# Reviewing antibody Fv designs against an Armatimonadota protein kinase

The target is a protein annotated as a kinase from Armatimonadota, and the sequence used may be a single domain of it.

Target sequence: MTSEDKAVEAEVLAITRKMLHAMYTADPEAHRAHSTEDMSAFEWYIAPYRVDGLDFHLDLIRGGGNGSPSRLDMLTPRVQVHGDTAIVCYTLLKTTLSATGPAEFSRINETRVFVKQDGVWKMAHLHKSPAA

The site combines a helical stretch, target D55 to G63, with loops around E37–D38, Y45–G53 and G65–S68. It mixes acidic side chains with aromatic and aliphatic ones.

Starting Fv: VH: DVQLQESGPSLVKPSQTLSLTCSVTGDSVKFGFWSWIRKFPGNRLEYMGYVIGKGYPRYNPSLKSRISITRDTSKNQYYLDLNSVTTEDTATYYCANLLSYYWGQGTLVTVSA VL: DIVLTQSPATLSVTPGNSVSLSCRASQSVGRSLHWYQQKSHESPRLLIKYASTLESGIPSRFRGRGRGTRFRLSINSVETEDFGMYFCQQNRGGIITFGGGTKLEIK

A model of the two together, with the target as the first chain:
């Protein structure tokens, strides 16, 4: 991996962490800034099929996304850099604390595909599936 | 096989609320994008809005103050309420799944005194 | 809002001849443009999705082309069942919008 590839890896991981935080806080700004207008997503808890279009994705974030976890941890992150494309994969660990019961955990396998547009890395595709 | 069927009044008086029901079979309104579309006289089509499976709505801004789209997962139905109608709301109303492309047959609603 | 302008408003054709319908977007919609057919007293039927992908069960005489702001629907060797209204629709940005339609009628 070149030093340029390591810089890209750091950048797309930083964007991904902003996106995860924004989804958590129901704030679409990081997604608007770092997604292509024609982005697509598979998110099983929304629909059993692909959803296309940034505006639909932003609406999902405004509506609270996939809950309000107490903590997000990106497990086993890997970035594959191929020119102007970067593939980010990880298992997301969601921890939800409860005042009255045990903490709840869920794991989601996530893939984000980034493309470079006009010097800016933007997510073009998101795939989520349950990790078990 | 998925079917959508509109039901509701065919005649509504001005200033009243237009209320329609879409009954869905072969799929669950718990998931996906469930929309209302209308066709005016003269064949102009307009997306009115949709409700996303968890009950989150998105509305056409031109209707935002007057429209409500909701669902009842126990009946597997979703609904349109359009407040303060005028004769300009006369149209054929369709329910449709936004991304699977299944449409109902449509129901003509006339707004007149 | 992204305005979709369809032309011509009416297209008269003798069965067996080929036609091409135009849809122009006020802003780029990439490839997120879809074509519907609507016959009298029927619901719209999807023909083409994502500019060029033929929907299952639609005859291969239908063909879509374009990206960005300029799109065309072609029908090779028009058949009598093809007469009716044709609409383009975008779902790339803002609220979903439809074009004003093209009426395909027998000459």
């Amino acid at each position: 991996m070149t030093s340029e590839d390591k810089a890209v890896e750091a950048e797309v991981l930083a964007i991904t962490r902003k996106m995860l935080h924004a989804m958590y806080t129901a704030d679409p700004e990081a997604h608007r800034a770092h997604s292509t207008e024609d982005m697509s997503a598979f998110e099983w808890y929304i629909a059993p099929y692909r959803v296309d279009g940034l505006d639909f994705h932003l609406d999902l974030i405004r509506g609270g996304g996939n809950g309000s976890p107490s903590r997000l941890d990106m497990l086993t992150p890997r970035v594959q850099v191929h020119g102007d494309t970067a593939i980010v994969c990880y298992t997301l660990l969601k921890t939800t604390l409860s005042a009255t019961g045990p903490a709840e955990f869920s794991r989601i396998n996530e893939t984000r595909v980034f493309v470079k547009q006009d010097g800016v890395w933007k997510m073009a595709h998101l795939h989520k599936s349950p990790a078990a | 096989d998925v079917q959508l069927q509109e039901s509701g009044p065919s005649l509504v008086k001005p200033s009243q609320t237009l209320s329609l029901t879409c009954s869905v079979t072969g799929d669950s309104v718990k998931f996906g994008f469930w929309s209302w579309i209308r066709k005016f006289p003269g064949n102009r089509l307009e997306y009115m809005g949709y409700v996303i499976g968890k009950g989150y709505p998105r509305y056409n801004p031109s209707l935002k103050s007057r429209i409500s789209i909701t669902r009842d997962t126990s009946k597997n139905q979703y609904y349109l309420d359009l407040n303060s109608v005028t004769t300009e709301d006369t149209a054929t109303y369709y329910c449709a799944n936004l991304l699977s492309y299944y449409w109902g047959q449509g129901t003509l609603v006339t707004v007149s005194a | 809002d992204i305005v979709l302008t369809q032309s011509p408003a009416t297209l008269s054709v003798t069965p067996g001849n080929s036609v091409s319908l135009s849809c122009r977007a006020s802003q780029s919609v990439g490839r997120s443009l879809h074509w519907y057919q609507q016959k009298s007293h029927e619901s719209p039927r999807l023909l083409i999705k994502y500019a060029s992908t033929l929907e299952s069960g639609i005859p291969s005489r239908f063909r879509g082309r374009g990206r960005g702001t300029r799109f065309r629907l072609s029908i090779n060797s028009v058949e009598t069942e093809d007469f009716g209204m044709y609409f383009c629709q975008q779902n790339r940005g803002g609220i979903i919008t439809f074009g004003g339609g093209t009426k395909l009628e027998i000459k």

Numbering runs sequentially along each chain, and binder residues are labelled VH or VL. All structures and binding outcomes here come from computation, not experiment. Each design is compared with its parent, the best design up to that point. The first parent is the starting Fv, which the model cannot place reliably on the target.

## Design 1

Probably, VL Y50->W, R92->H and G94->Y together leave the Fv binding less tightly. The edits put new rings into CDR-L2 and CDR-L3, but neither parent nor variant docks reliably, so contacts cannot explain the loss. The parent stays.

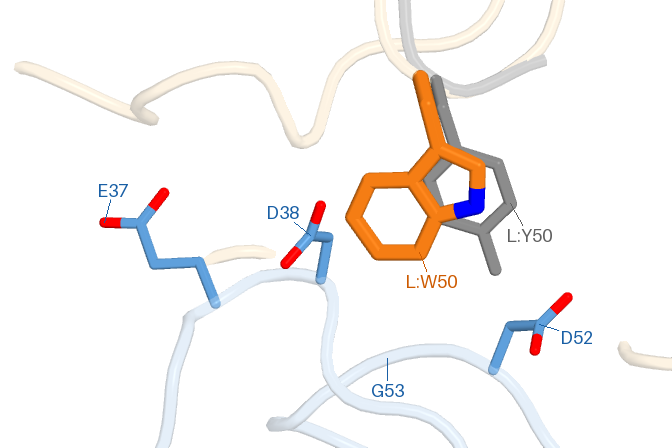
VL Y50->W near target E37, D38, D52 and G53, with the parent laid onto the variant's pose, the old side chain gray, the new one orange and target residues blue. Only one of the repeated predictions is pictured each time, with dashes for its possible hydrogen bonds; only those that persist from model to model count as bonds in the text.

## Design 2

The model says VH R58->Q weakens the interface. This CDR-H2 edit removes a positive charge that might suit the acidic site, though with no dependable pose that is only a guess. VH R58 is kept.

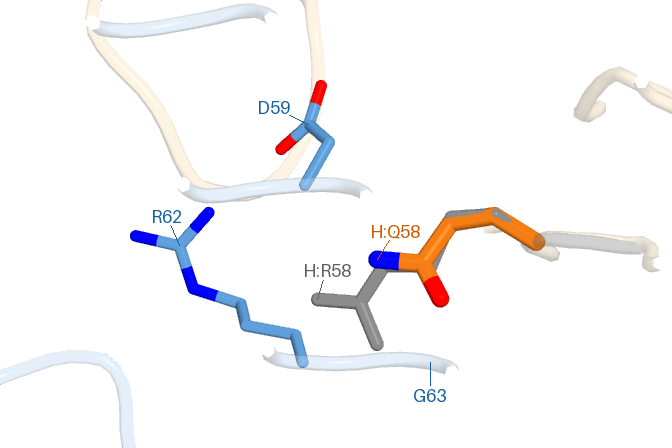
VH R58->Q near target D59, R62 and G63, with the parent laid onto the variant's pose.

## Design 3

For this binder, VL Y50->K is predicted to hinder binding. A flexible, charged chain replaces the CDR-L2 ring, and placement remains too uncertain to show why it fares worse. The edit is dropped.

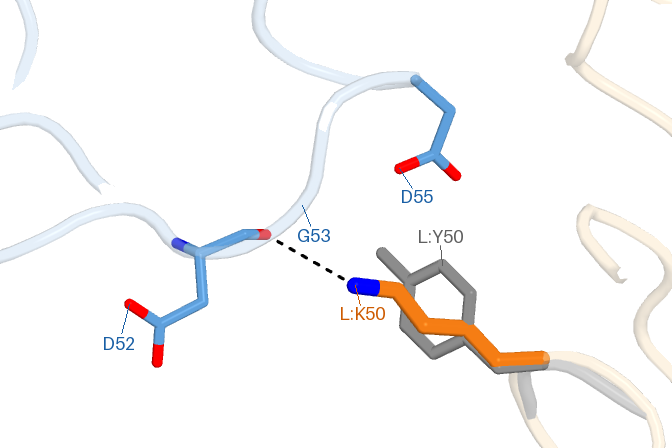
VL Y50->K near target D52, G53 and D55, with the parent laid onto the variant's pose.

## Design 4

From what the model says, VL R31->S likely enhances binding greatly. The Fv now settles into a defined pose, yet this CDR-L1 serine makes no consistent contact with the target. The gain may come from removing arginine, whose bulk and charge could be unwelcome near target R50. This design becomes the parent.

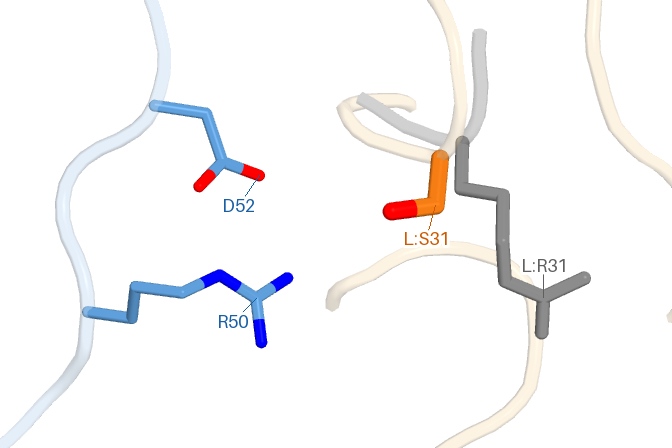
VL R31->S near target R50 and D52, with the parent laid onto the variant's pose.

## Design 5

With VH Y50->S, VL S31->D and VL S32->A, predicted affinity is far lower than the parent's. In the parent, VH Y50 of CDR-H2 lies against target F56 and hydrogen-bonds to D59, while VL S32 grazes target D52. The variant has no reliable pose. Losing the tyrosine's ring and hydroxyl is a plausible cause, but the edits cannot be separated. None is kept.

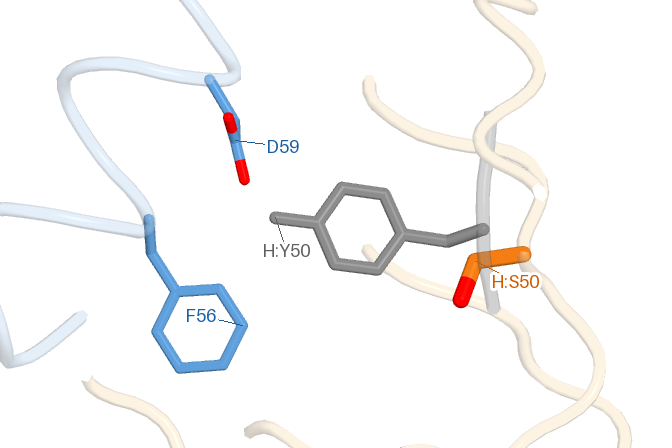
VH Y50->S with target F56 and D59.

## Design 6

Under VH G53->Y, K54->R and R58->N, computed affinity drops sharply. The parent's CDR-H2 follows the target closely: VH G53 brushes target G63, VH K54 hydrogen-bonds to the G63 backbone and to S68, and VH R58 forms salt bridges with target D55 and D59, despite the like charge of nearby R62. The variant no longer docks convincingly, perhaps through crowding or lost charge pairing. The parent stays.

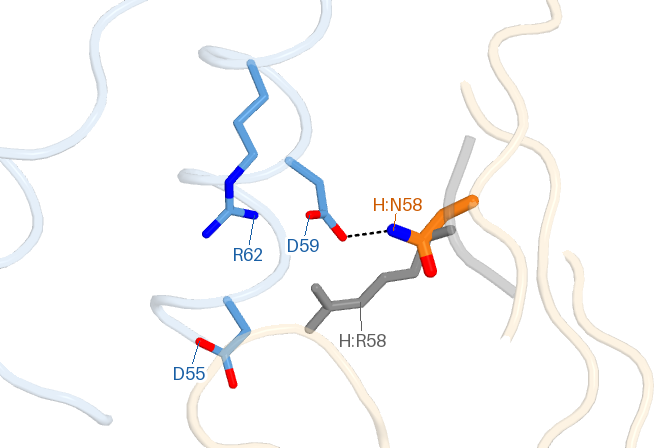
VH R58->N with target D55, D59 and R62.

## Design 7

VH Y50->L, VH L99->T and VL S32->R probably leave the Fv binding much less tightly. Leucine cannot supply VH Y50's hydrogen bond to target D59, threonine shortens the CDR-H3 side chain resting on target Y49, and arginine adds bulk beside target D52. Any of these could account for the pose becoming unreliable, and all are discarded.

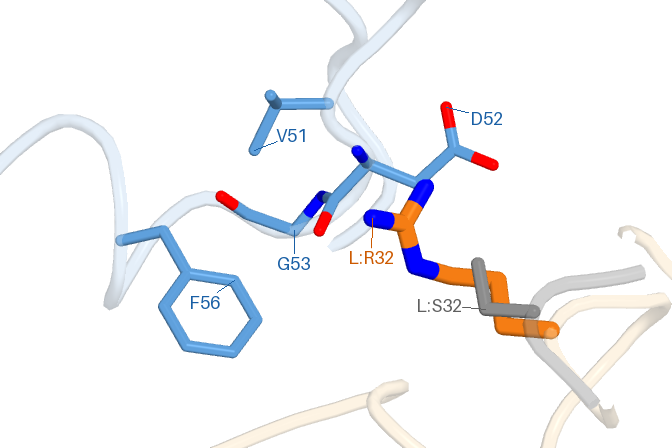
VL S32->R near target V51, D52, G53 and F56, with the variant laid onto the parent's pose.

## Design 8

The model says VL R92->F greatly strengthens the interface. The CDR-L3 arginine forms a salt bridge with target E37, whereas phenylalanine rests against target D38, D52 and G53. A flat ring covering this patch appears to be worth more than a flexible charge pair, even among acidic residues. This design is the new parent.

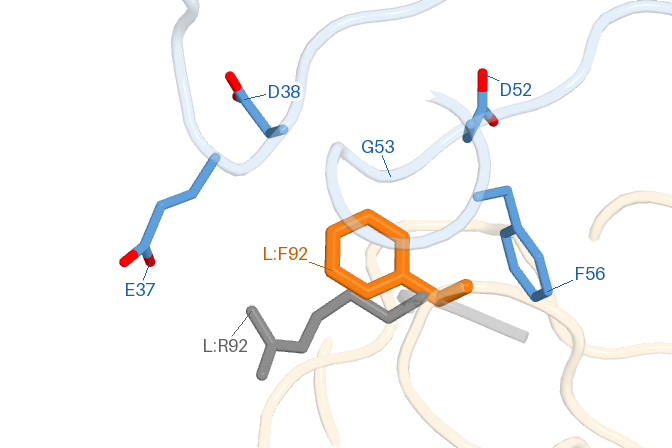
VL R92->F with target E37, D38, D52, G53 and F56.

## Design 9

For this binder, VH F31->L is modelled as roughly binding-neutral. Both side chains at this CDR-H1 position contact target Y45 and N66, suggesting that hydrophobic bulk suffices without a ring. The parent is retained.

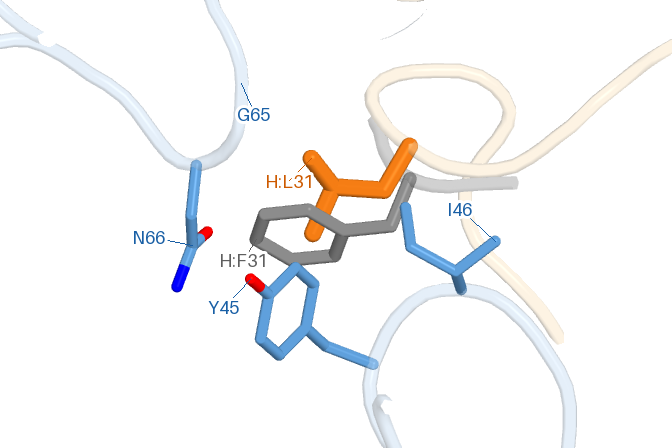
VH F31->L with target Y45, I46, G65 and N66.

## Design 10

According to the model, VH G53->D likely diminishes binding severely. The glycine only skims target G63, but with aspartate the Fv loses its defined pose. This turn may have no room for a side chain, or need a backbone shape that glycine adopts most easily, which would also fit design 6. Glycine stays.

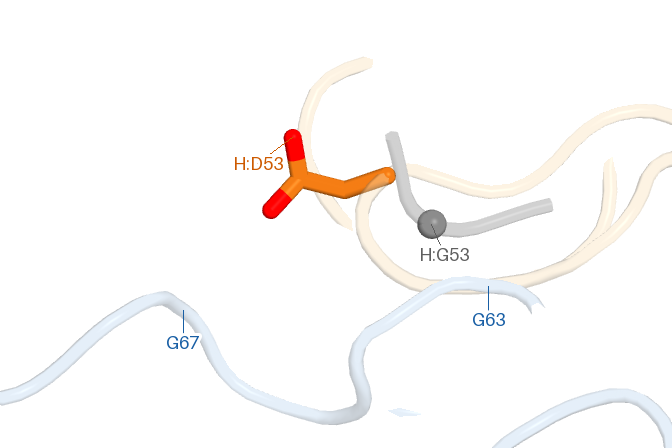
VH G53->D near target G63 and G67, with the variant laid onto the parent's pose.

## Design 11

The VL S32->F variant's predicted affinity is far below the parent's. The serine hydrogen-bonds to target D52; phenylalanine instead presses against D38, D52 and G53, the patch VL F92 covers in the parent. The Fv shifts, gaining contacts with target I46 and Y49 but losing VH K54's backbone bond to G63 and VH Y50's packing against D59. The ring seems to dislodge CDR-H2 from across the interface, and is not kept.

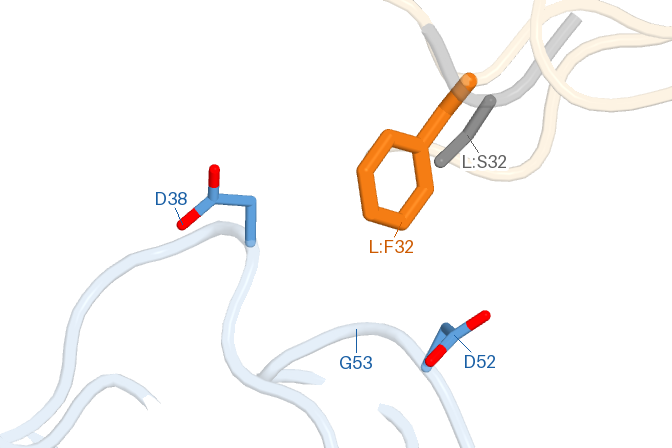
VL S32->F with target D38, D52 and G53, the parent laid onto the variant's pose.

## Design 12

Under VH F31->L, Y56->F and Y101->F, computed affinity goes up. VH L31 keeps target Y45 but loses N66. The other rings keep their partners: target D59 and R62 for VH F56, and target Y49 for VH F101. Elsewhere, VL S31 gains a hydrogen bond to target R50, and VL K49 and Y50 close onto target Y49.

Since VH F31->L alone changes little, removing one or both hydroxyls may allow a snugger fit, though neither removal is tested alone. All three edits carry forward.

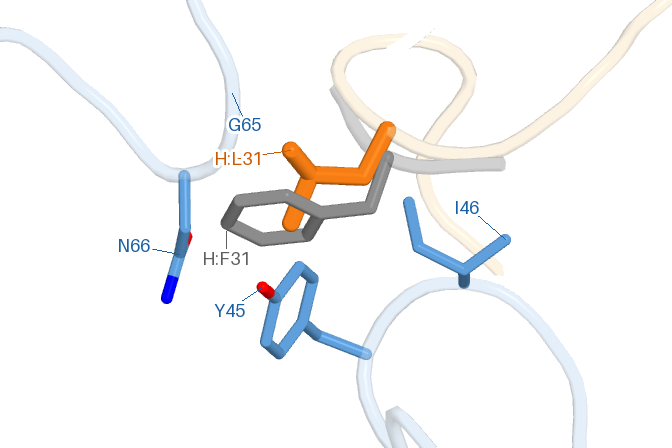
VH F31->L with target Y45, I46, G65 and N66.

## Design 13

Probably, VH Y50->R, VH G53->A and VL Y50->V leave the Fv binding far less tightly. VH R50 forms a salt bridge with target D59 but gives up the tyrosine's packing on F56. VL V50 loses contact with target Y49 and R50, and VH A53 grazes target Y45 and I46 instead of G63. In the shifted pose, VH I52 leaves target L60 and VH K54 loses its bonds to G63 and S68. New contacts with target I46 and Y49 apparently cannot compensate. No single edit can be blamed, and the parent stays.

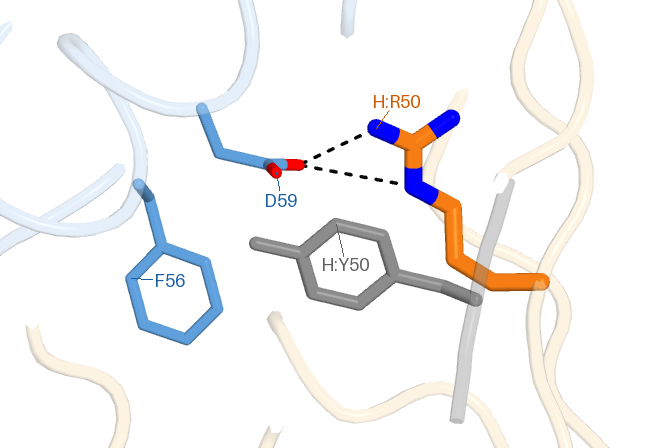
VH Y50->R with target F56 and D59.

## Design 14

The model says VL S32->F, made on the current parent, greatly weakens the interface. Packing against target D38 and D52 replaces the hydrogen bond to D52, and the Fv moves again. CDR-H1 gains target I46 and P48, while VH K54 loses target G63 and S68, and VH F101 loses Y49. As in design 11, the ring appears too large here. Serine stays.

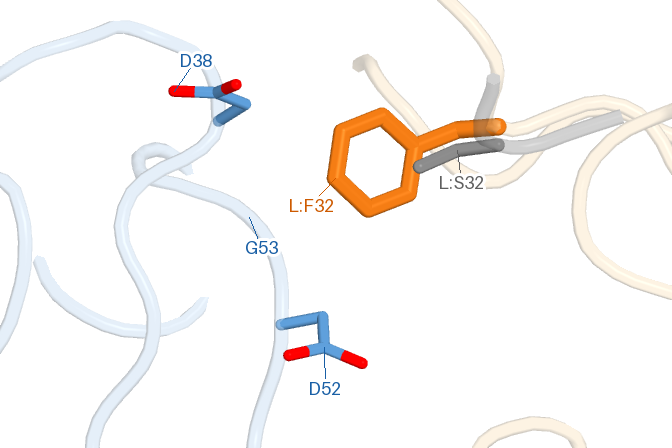
VL S32->F with target D38, D52 and G53, the parent laid onto the variant's pose.

## Design 15

For this binder, VL K49->L is expected to be about binding-neutral. Lysine and leucine both rest against target Y49, so this framework position probably contributes through its hydrocarbon portion rather than its charge. The parent is retained.

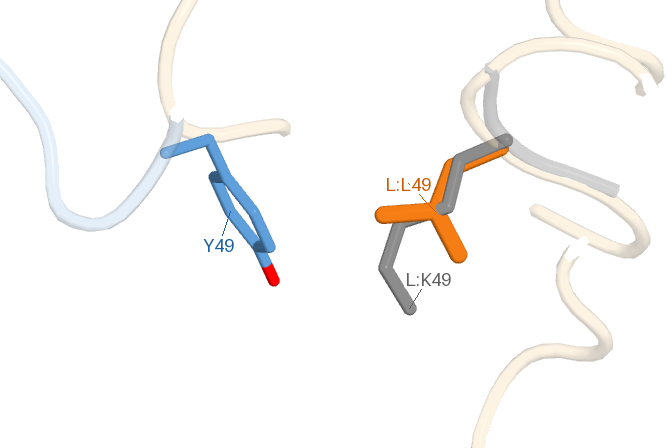
VL K49->L with target Y49.

## What the predictions favor

Design 12 is the best overall, carrying VH F31->L, Y56->F and Y101->F with VL R31->S and R92->F. It is predicted to bind far better than the starting Fv, through a confidently modelled interface.

Final Fv: VH: DVQLQESGPSLVKPSQTLSLTCSVTGDSVKLGFWSWIRKFPGNRLEYMGYVIGKGFPRYNPSLKSRISITRDTSKNQYYLDLNSVTTEDTATYYCANLLSFYWGQGTLVTVSA VL: DIVLTQSPATLSVTPGNSVSLSCRASQSVGSSLHWYQQKSHESPRLLIKYASTLESGIPSRFRGRGRGTRFRLSINSVETEDFGMYFCQQNFGGIITFGGGTKLEIK

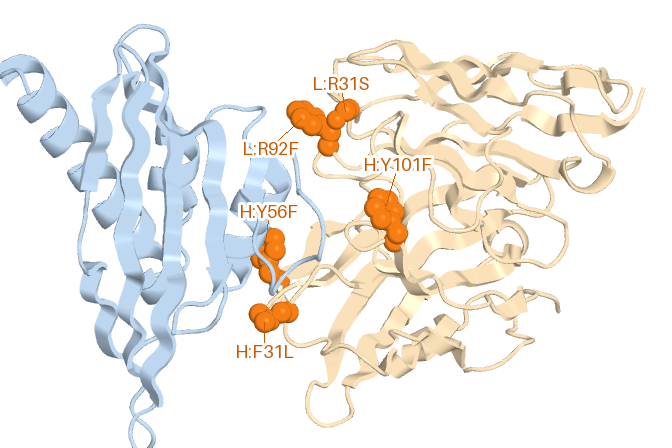
The final complex, with the target pale blue, the binder pale orange and side chains that differ from the start shown as orange spheres.

The predictions favor a hydrophobic collar around target F56, formed by VH F33, Y50 and L99 with VL N91 and I96. They also favor rings at VH 101 and VL 50 against target Y49, and phenylalanine at VL 92 over target D38, D52 and G53. There is some latitude at VH 31, which takes leucine or phenylalanine, and VL 49, which takes lysine or leucine.

CDR-H2 appears to anchor the pose. VH Y50 and R58 engage target D59, VH I52 and F56 lie along the helix, and VH K54 bonds to target G63 and S68. Small residues suit the tight spots: glycine at VH 53, and serines at VL 31 and 32 for hydrogen bonds to target R50 and D52.

The predictions argue against arginine at VL 31 or 92, bulk at VL 32, a side chain at VH 53, and trading CDR-H2's hold for extra contacts near target I46.